Target, the arsenate-mycothiol transferase ArsC2 from Clostridiaceae (possibly one domain of it): MEKKVLFLCSQNAARSQMAEAILNIKGKGRFIAYSAGLNPASKIDSFAIEAMKRDDIDISCKKPKAFMEFGNVNFDFIITLCDKAINECPNCSIDTVTVHWGITDPINFKGTDEEKLESYIKIKKDIMTRINVFLSIPIGKLNKLSLETNMQELENLLNLSLI

Starting design, a 67-residue minibinder: RFSRKARELLEEIKRARKRAKPKTKKAFSRLLRFIERLAKISDSDKFIKILREILDYIKEKDEEASQ

In silico complex, binder last:
């Protein structure tokens, strides 16, 4: 049975939408990805749509969703993409693996439309790297604590190159 | 302990560290310290894939910092 993964960010308009789409494609047969926001936007970000088009992935019909809309869905993984989302799953299953991927919010980048799009493409690539690493983790051989420990250490390694 | 493929990749990481700019040498040093732990938890093939992804990412960020 496929593992359920929730990507959680603030608005569910860009980062988590891109992560959901990428994992659903690359992890097909192993994972089912979902996404939500703490304070969902009214619509998906147009630069995120355009960035994903570069990979022939259409997210234009997706809508931002609140985490509360999933009710009692038992997620195997919850991956937070913004600092405000850390620990926002009170009373999740004791077996749910929670991990934080600190992904810069591209919404506040300044510049021309082309420069803004380029920033979204870079964020998409940062997400892609983390998903590629995630797909290589032997999740069937590790318990929750080991998964959380090793996923966080891998994230720390990736983030160290940004400091 | 390490397979031939893993040892070859370890040497590639060491060479990349020697050539890296000062700000990215720290990332390579941390990766080298972490390798023993990763090897204990992963299959050889999956371990190599993780190392390759991290190595390529750090190299790309080091090149971007030059621009």
């Amino acid at each position: 049975m496929e593992k359920k993964v929730l990507f959680l960010c603030s608005q569910n308009a860009a980062r988590s939408q891109m992560a959901e789409a990428i994992l659903n494609i690359k992890g097909k047969g192993r994972f089912i990805a979902y996404s939500a926001g703490l304070n969902p936007a009214s619509k998906i970000d147009s630069f995120a749509i355009e960035a994903m088009k570069r990979d022939d992935i259409d997210i234009s019909c997706k809508k931002p969703k609140a985490f509360m809309e999933f009710g009692n869905v038992n997620f195997d993984f919850i991956i937070t993409l913004c600092d405000k989302a850390i620990n926002e799953c009170p009373n999740c299953s004791i077996d749910t693996v929670t991990v934080h991927w600190g992904i810069t919010d591209p919404i506040n980048f300044k510049g021309t439309d082309e420069e803004k799009l380029e920033s979204y493409i870079k964020i998409k690539k940062d997400i892609m790297t983390r998903i590629n690493v995630f797909l290589s983790i032997p999740i069937g051989k590790l318990n929750k604590l080991s998964l959380e420990t090793n996923m966080q250490e891998l994230e720390n390694l990736l983030n160290l190159s940004l400091i | 302990r390490f397979s031939r493929k893993a040892r070859e990749l370890l040497e590639e990481i060491k060479r990349a560290r020697k050539r890296a700019k000062p700000k990215t040498k720290k990332a390579f040093s941390r990766l080298l310290r972490f390798i023993e732990r990763l090897a204990k938890i992963s299959d050889s093939d999956k371990f190599i894939k993780i190392l390759r992804e991290i190595l390529d990412y750090i190299k790309e960020k080091d090149e971007e910092a030059s621009q």

The site is a largely helical surface where the target's hydrophobic V133, I137, L154, L157 and L158 lie among the polar D126, S136, N150 and E153. The binder meets it with helices 2 and 3. All structures and changes in binding here are computed, not measured. Substitutions are always in the binder, and each mutant is made from, and compared with, the best design so far.

Binder I41 rests on target L142 and N150, while Y57 hydrogen-bonds to D126 and lies against T129 and L158. How do I41S and Y57T alter recognition of the target?

Prediction: Recognition worsens greatly, and no reliable pose emerges. Both side chains shrink, probably giving up hydrophobic contact, but their effects cannot be separated.

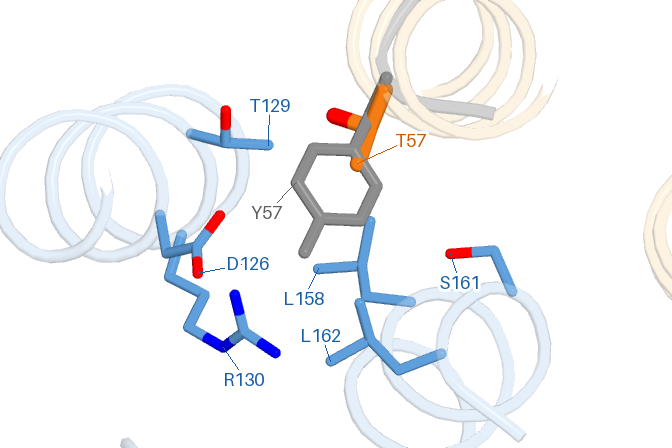
Y57T laid onto the earlier pose near D126, T129 and L158, with the old side chain gray, the new one orange and target residues blue. In every panel, a dashed line is a polar contact in that particular model; some don't hold up in repeat predictions, and the text doesn't count them.

Binder L31 touches target L157. Does L31F reduce binding?

Prediction: Yes, it reduces it, leaving the binder's placement uncertain. A rigid ring may fit poorly in the space leucine occupies.

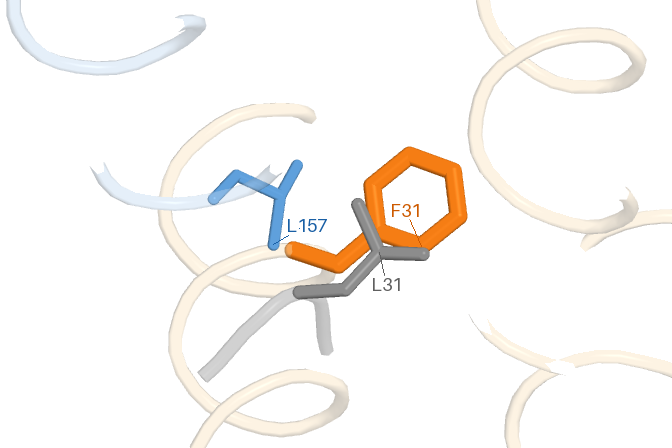
L31F beside target L157.

Binder S42, in a loop, grazes target P138, and Y57 bonds to D126. What do S42D and Y57F do to binding?

Prediction: They impair it, and the complex cannot be modelled with confidence. The lost hydroxyl at 57 or a new charge beside the nonpolar P138 could be responsible.

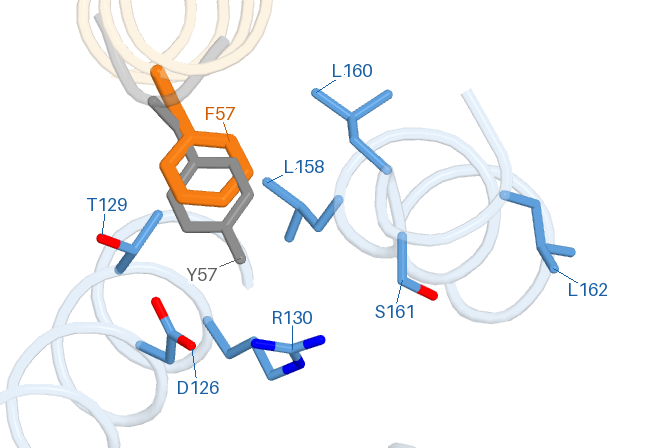
Y57F near target D126, T129 and L158.

Binder K26 has no lasting target contact, F34 sits against E153, L154 and L157, K46 touches S136, and K61 forms a salt bridge with D126. Would the K26V, F34H, K46L, K61S mutant bind less well than the best design so far?

Prediction: Yes, less well, with no dependable pose. A more polar ring against the leucines and the loss of the salt bridge are both plausible causes.

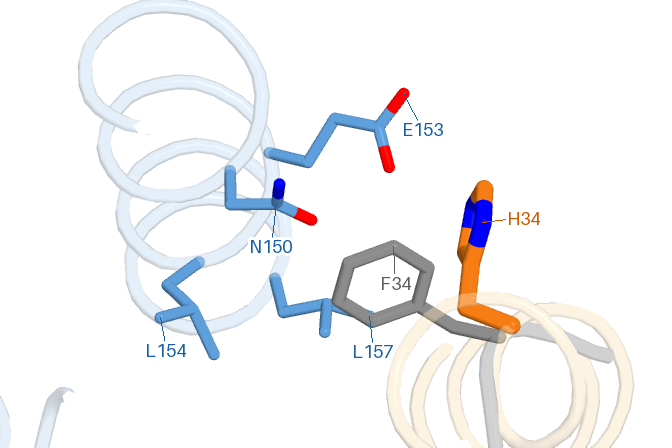
F34H laid onto the earlier pose near target E153, L154 and L157.

Binder R37 forms a salt bridge with target E153. How does R37Y alter recognition?

Prediction: Recognition is essentially unchanged. The tyrosine settles against N150, so either the salt bridge contributes little or the new packing makes up for it.

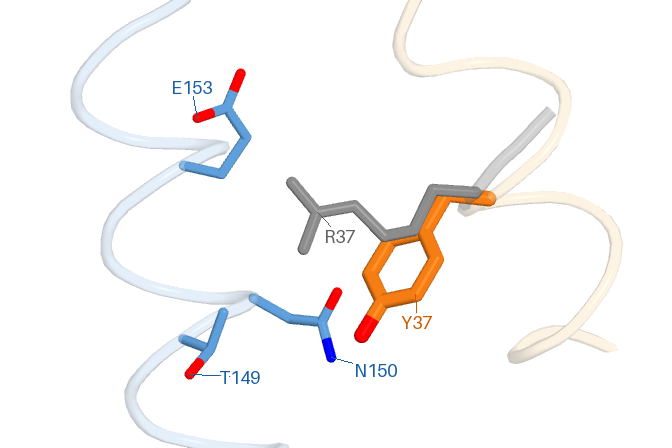
R37Y near target T149, N150 and E153.

Binder R30 lies along target L157 and L160, I41 touches L142 and N150, and R37 and K61 pair with E153 and D126. Do R30K, R37L, I41A and K61F reduce binding?

Prediction: Yes, they reduce it sharply, and no convincing pose remains. Removing both salt bridges while trimming the side chain at 41 may be too much at once.

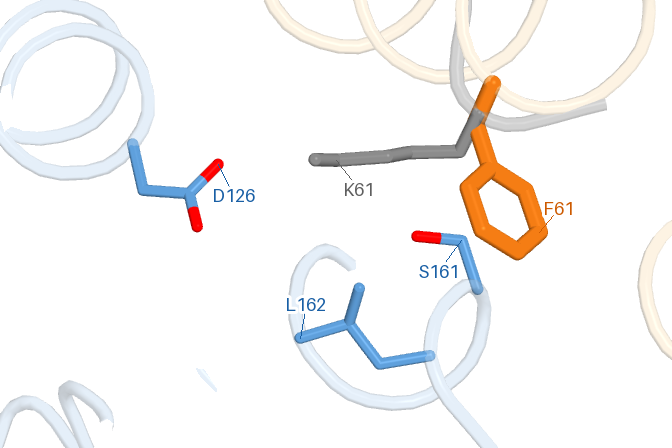
K61F laid onto the earlier pose near target D126, S161 and L162.

Binder F34 covers target E153, L154 and L157, one turn from R37 and its salt bridge to E153. What do F34L and R37I do to binding?

Prediction: They leave it about unchanged, although the binder shifts. L34 meets L154, L157 and L158, I37 touches E153 and L154, and binder R33 takes over the salt bridge. These gains seem to offset losses elsewhere, including binder L31's contact with L157.

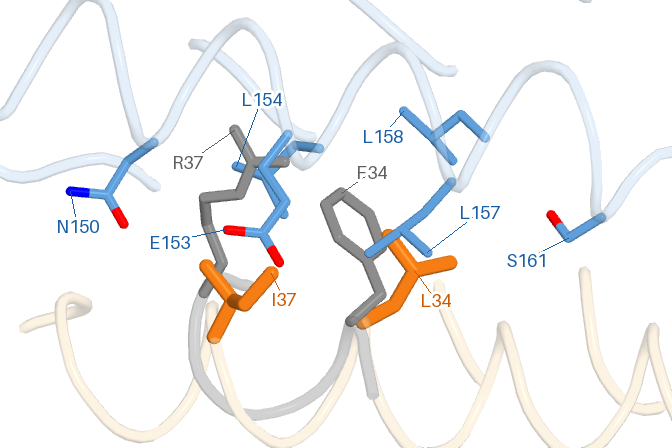
F34L and R37I near target E153, L154, L157 and L158, with the old binder laid onto the new pose.

Binder F34 contacts target E153, L154 and L157, I41 touches L142 and N150, D43 skims K141, and I50 rests on S136 and I137. Would the F34I, I41E, D43G, I50R mutant bind less well?

Prediction: Yes, far less well, and its position is unresolved. Charges replace hydrophobic side chains at 41 and 50, which may be costly, though any of the substitutions could contribute.

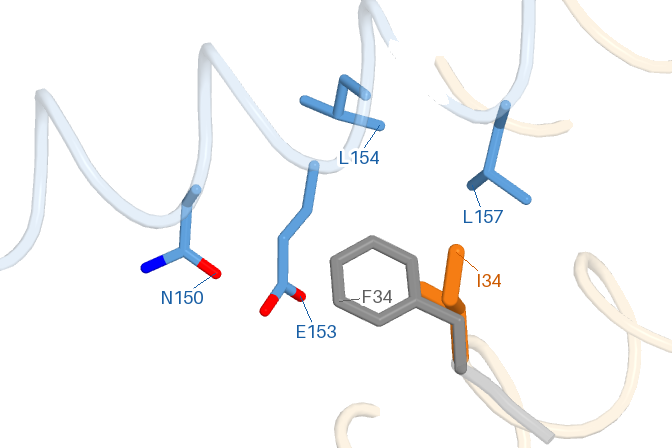
F34I laid onto the earlier pose near target E153, L154 and L157.

Binder L38 leans on target L154. How does L38Y alter recognition?

Prediction: Recognition improves greatly, and this mutant becomes the best design so far. Y38 packs against N150 and hydrogen-bonds to it. Binder R30, I50 and I54 gain contacts with I163, V133 and L157 respectively, while L31 leaves L157. Tyrosine probably suits this border between nonpolar and polar surface because it offers both a ring and a hydroxyl.

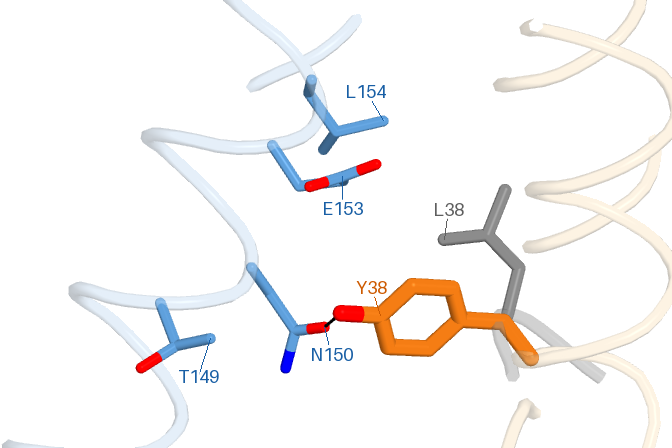
L38Y near target N150, E153 and L154.

With Y38 in place, binder K23 and K26 touch target I163, D43 brushes K141, and Y57 contacts D126, T129 and L158. Do K23L, K26Y, D43K and Y57K reduce binding?

Prediction: Yes, severely, and no trustworthy pose is found. Losing the ring at 57 or putting a positive charge near K141 might explain it.

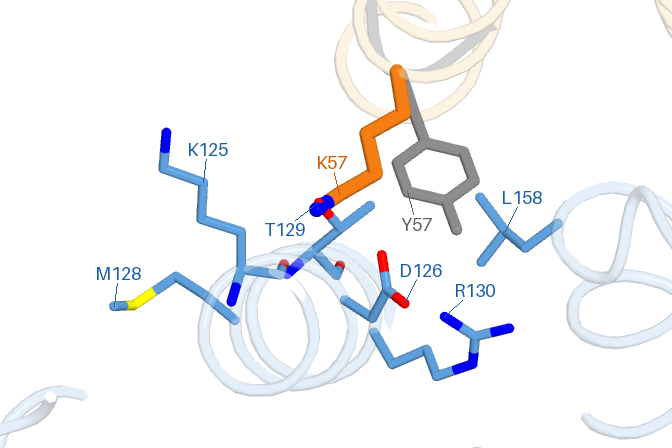
Y57K laid onto the earlier pose near target D126, T129 and L158.

Binder F34 still covers target E153, L154 and L157, and R37 pairs with E153. What do F34G and R37Y do to binding?

Prediction: They impair it. Y37 hydrogen-bonds to N150 and touches E153, but G34 keeps no regular hold on the target. Since R37Y alone is neutral in the starting design, the likelier cause is glycine, which uncovers the leucines and tends to weaken helices.

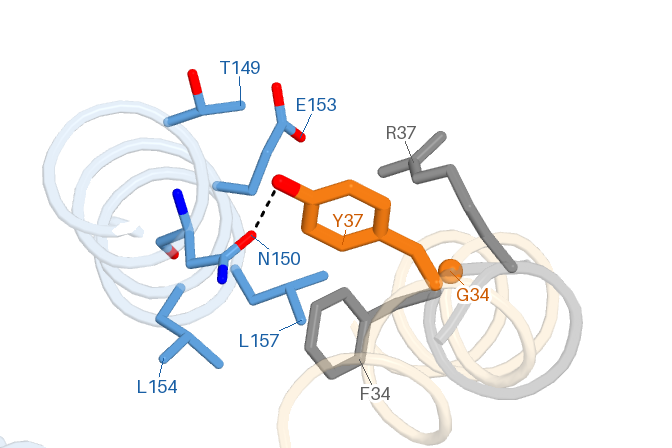
F34G and R37Y near target N150, E153, L154 and L157.

Would F34I alone, replacing the ring that meets target E153, L154 and L157, bind less well than the best design so far?

Prediction: Yes, far less well, with no credible pose. Hydrophobicity is apparently not enough. Isoleucine branches next to the backbone and may fit this helical position poorly, whereas leucine, alongside R37I, is tolerated in the starting design.

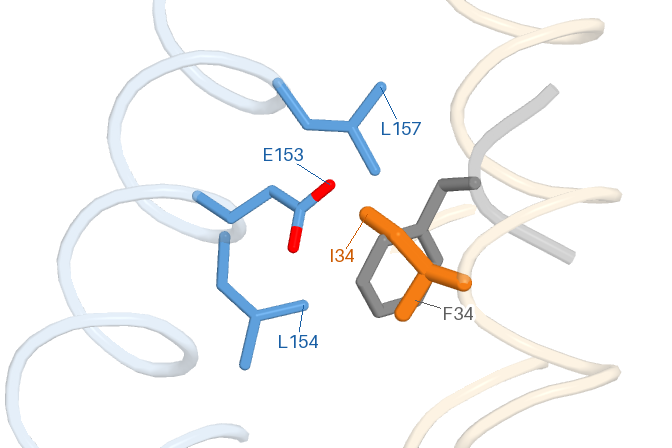
F34I beside target E153, L154 and L157.

Binder I54 sits on target L157 and L158, while Y57 bonds to D126 and touches T129 and L158. How do I54V and Y57H alter recognition?

Prediction: Recognition worsens. V54 keeps only L158, and H57 keeps T129 and L158 but loses D126. Hydrogen bonds from binder R30 and E53 also disappear. The shorter side chains may reach the target less well, but neither is tested alone.

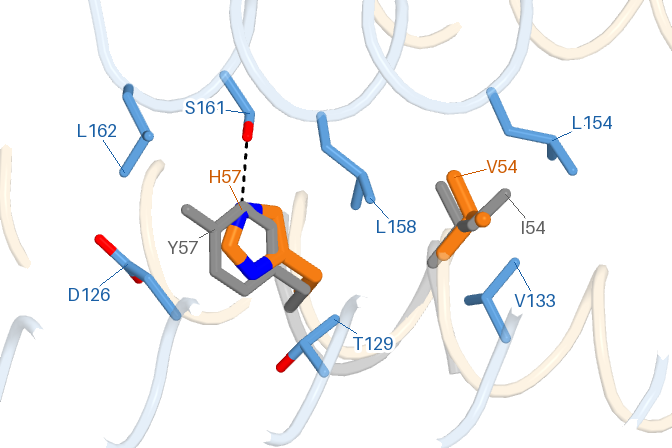
I54V and Y57H near target D126, T129 and L158.

Binder F34 meets target E153, L154 and L157, K49 grazes S136, I50 touches V133 and S136, and I54 rests on L157 and L158. Do F34I, K49P, I50A and I54V reduce binding?

Prediction: Yes, they reduce it. I34 retains only L154, A50 only V133, and P49 has no lasting contact, while V54 keeps both leucines. Thinner packing and a proline within helix 3 are likely costs. The contacts do not explain why this is milder than F34I alone.

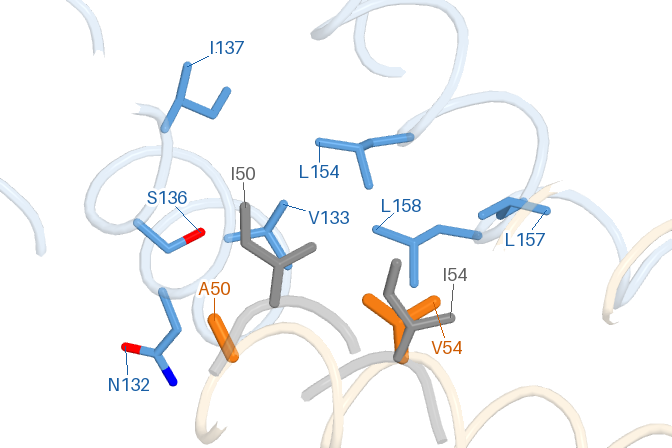
I50A and I54V near target V133, S136, L157 and L158.

Binder K26 touches target I163, S42 has no consistent partner, K46 lies against S136, and I50 contacts V133 and S136. What do K26R, S42Y, K46D and I50A do to binding?

Prediction: They enhance it, and all are carried forward. Y42 spreads over S136, I137 and P138 and hydrogen-bonds to N150, while D46 gains a backbone hydrogen bond with S136. R26 has no stable contact, A50 only skims its neighbours, and binder K61 loses its salt bridge to D126. The tyrosine's new surface is a plausible source of the gain, but no mutant isolates it.

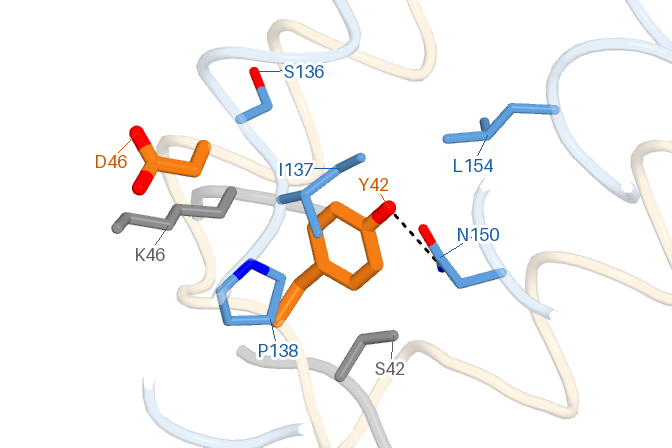
S42Y and K46D near target S136, I137, P138 and N150.

Binder E53 hydrogen-bonds to target N132 and touches V133, and Y57 now rests on L158 and bonds to its backbone. Would the E53L, Y57H mutant bind less well?

Prediction: No, it would bind better, and both substitutions are kept. L53 packs against N132 and V133 without the hydrogen bond, H57 preserves the interactions with L158, and binder K61 regains D126. Leucine may suit V133 better than a charged group does. Y57H also appears in a mutant predicted to be weaker, so its effect may depend on context.

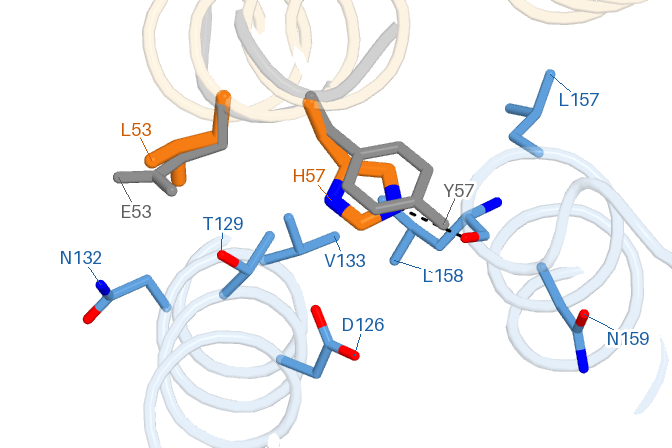
E53L and Y57H near target N132, V133 and L158.

Binder F34 remains against target E153, L154 and L157, and I54 touches L157. How do F34I and I54V alter recognition in this design?

Prediction: Recognition worsens greatly. I34 loses L154, although V54 keeps L157 and adds V133. The result agrees with F34I alone, pointing again to a poor fit at 34.

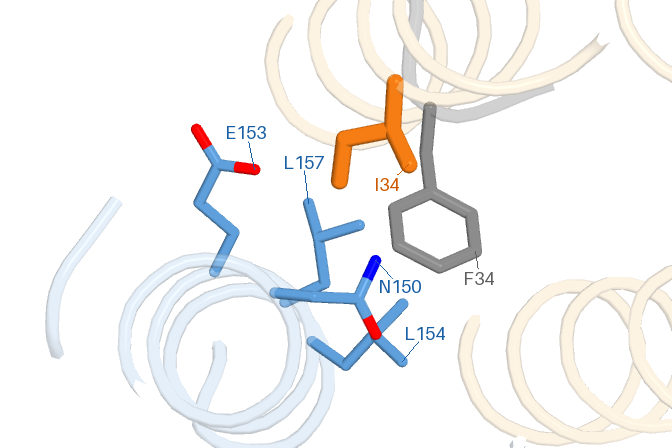
F34I near target N150, E153, L154 and L157.

The best design overall carries K26R, L38Y, S42Y, K46D, I50A, E53L and Y57H. It has a confidently modelled interface and is predicted to bind far better than the start.

Final design: RFSRKARELLEEIKRARKRAKPKTKRAFSRLLRFIERYAKIYDSDDFIKALRLILDHIKEKDEEASQ

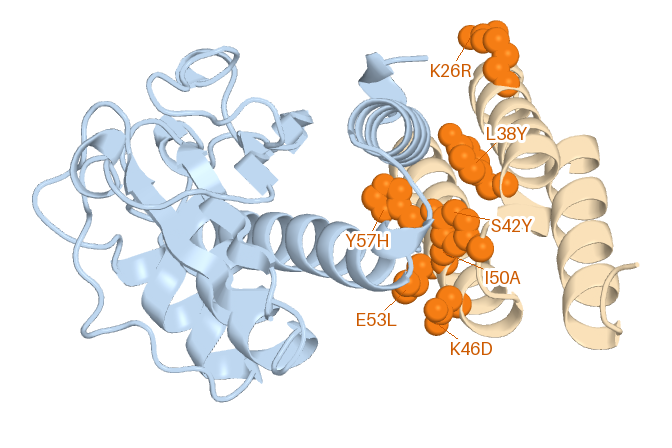
The final complex, with the target pale blue, the binder pale orange and side chains that differ from the start as orange spheres.

The predictions favor a hydrophobic centre, with binder F34 over target E153, L154 and L157, flanked by L31 and I54 on L157. They most clearly favor tyrosine at 38, which in the final model packs on N150 and hydrogen-bonds to E153. Favored only in combinations are Y42 across S136, I137 and P138, D46 at S136, L53 on V133 and H57 at L158. At the edges, binder K23, R26 and R30 touch I163, and K61 and R37 pair with D126 and E153, though R37 appears replaceable.

The predictions argue against isoleucine at 34 and phenylalanine at 31. On the weaker evidence of combined substitutions, they also disfavor glycine or histidine at 34, small or charged residues at 41, valine at 54 and loss of the ring at 57.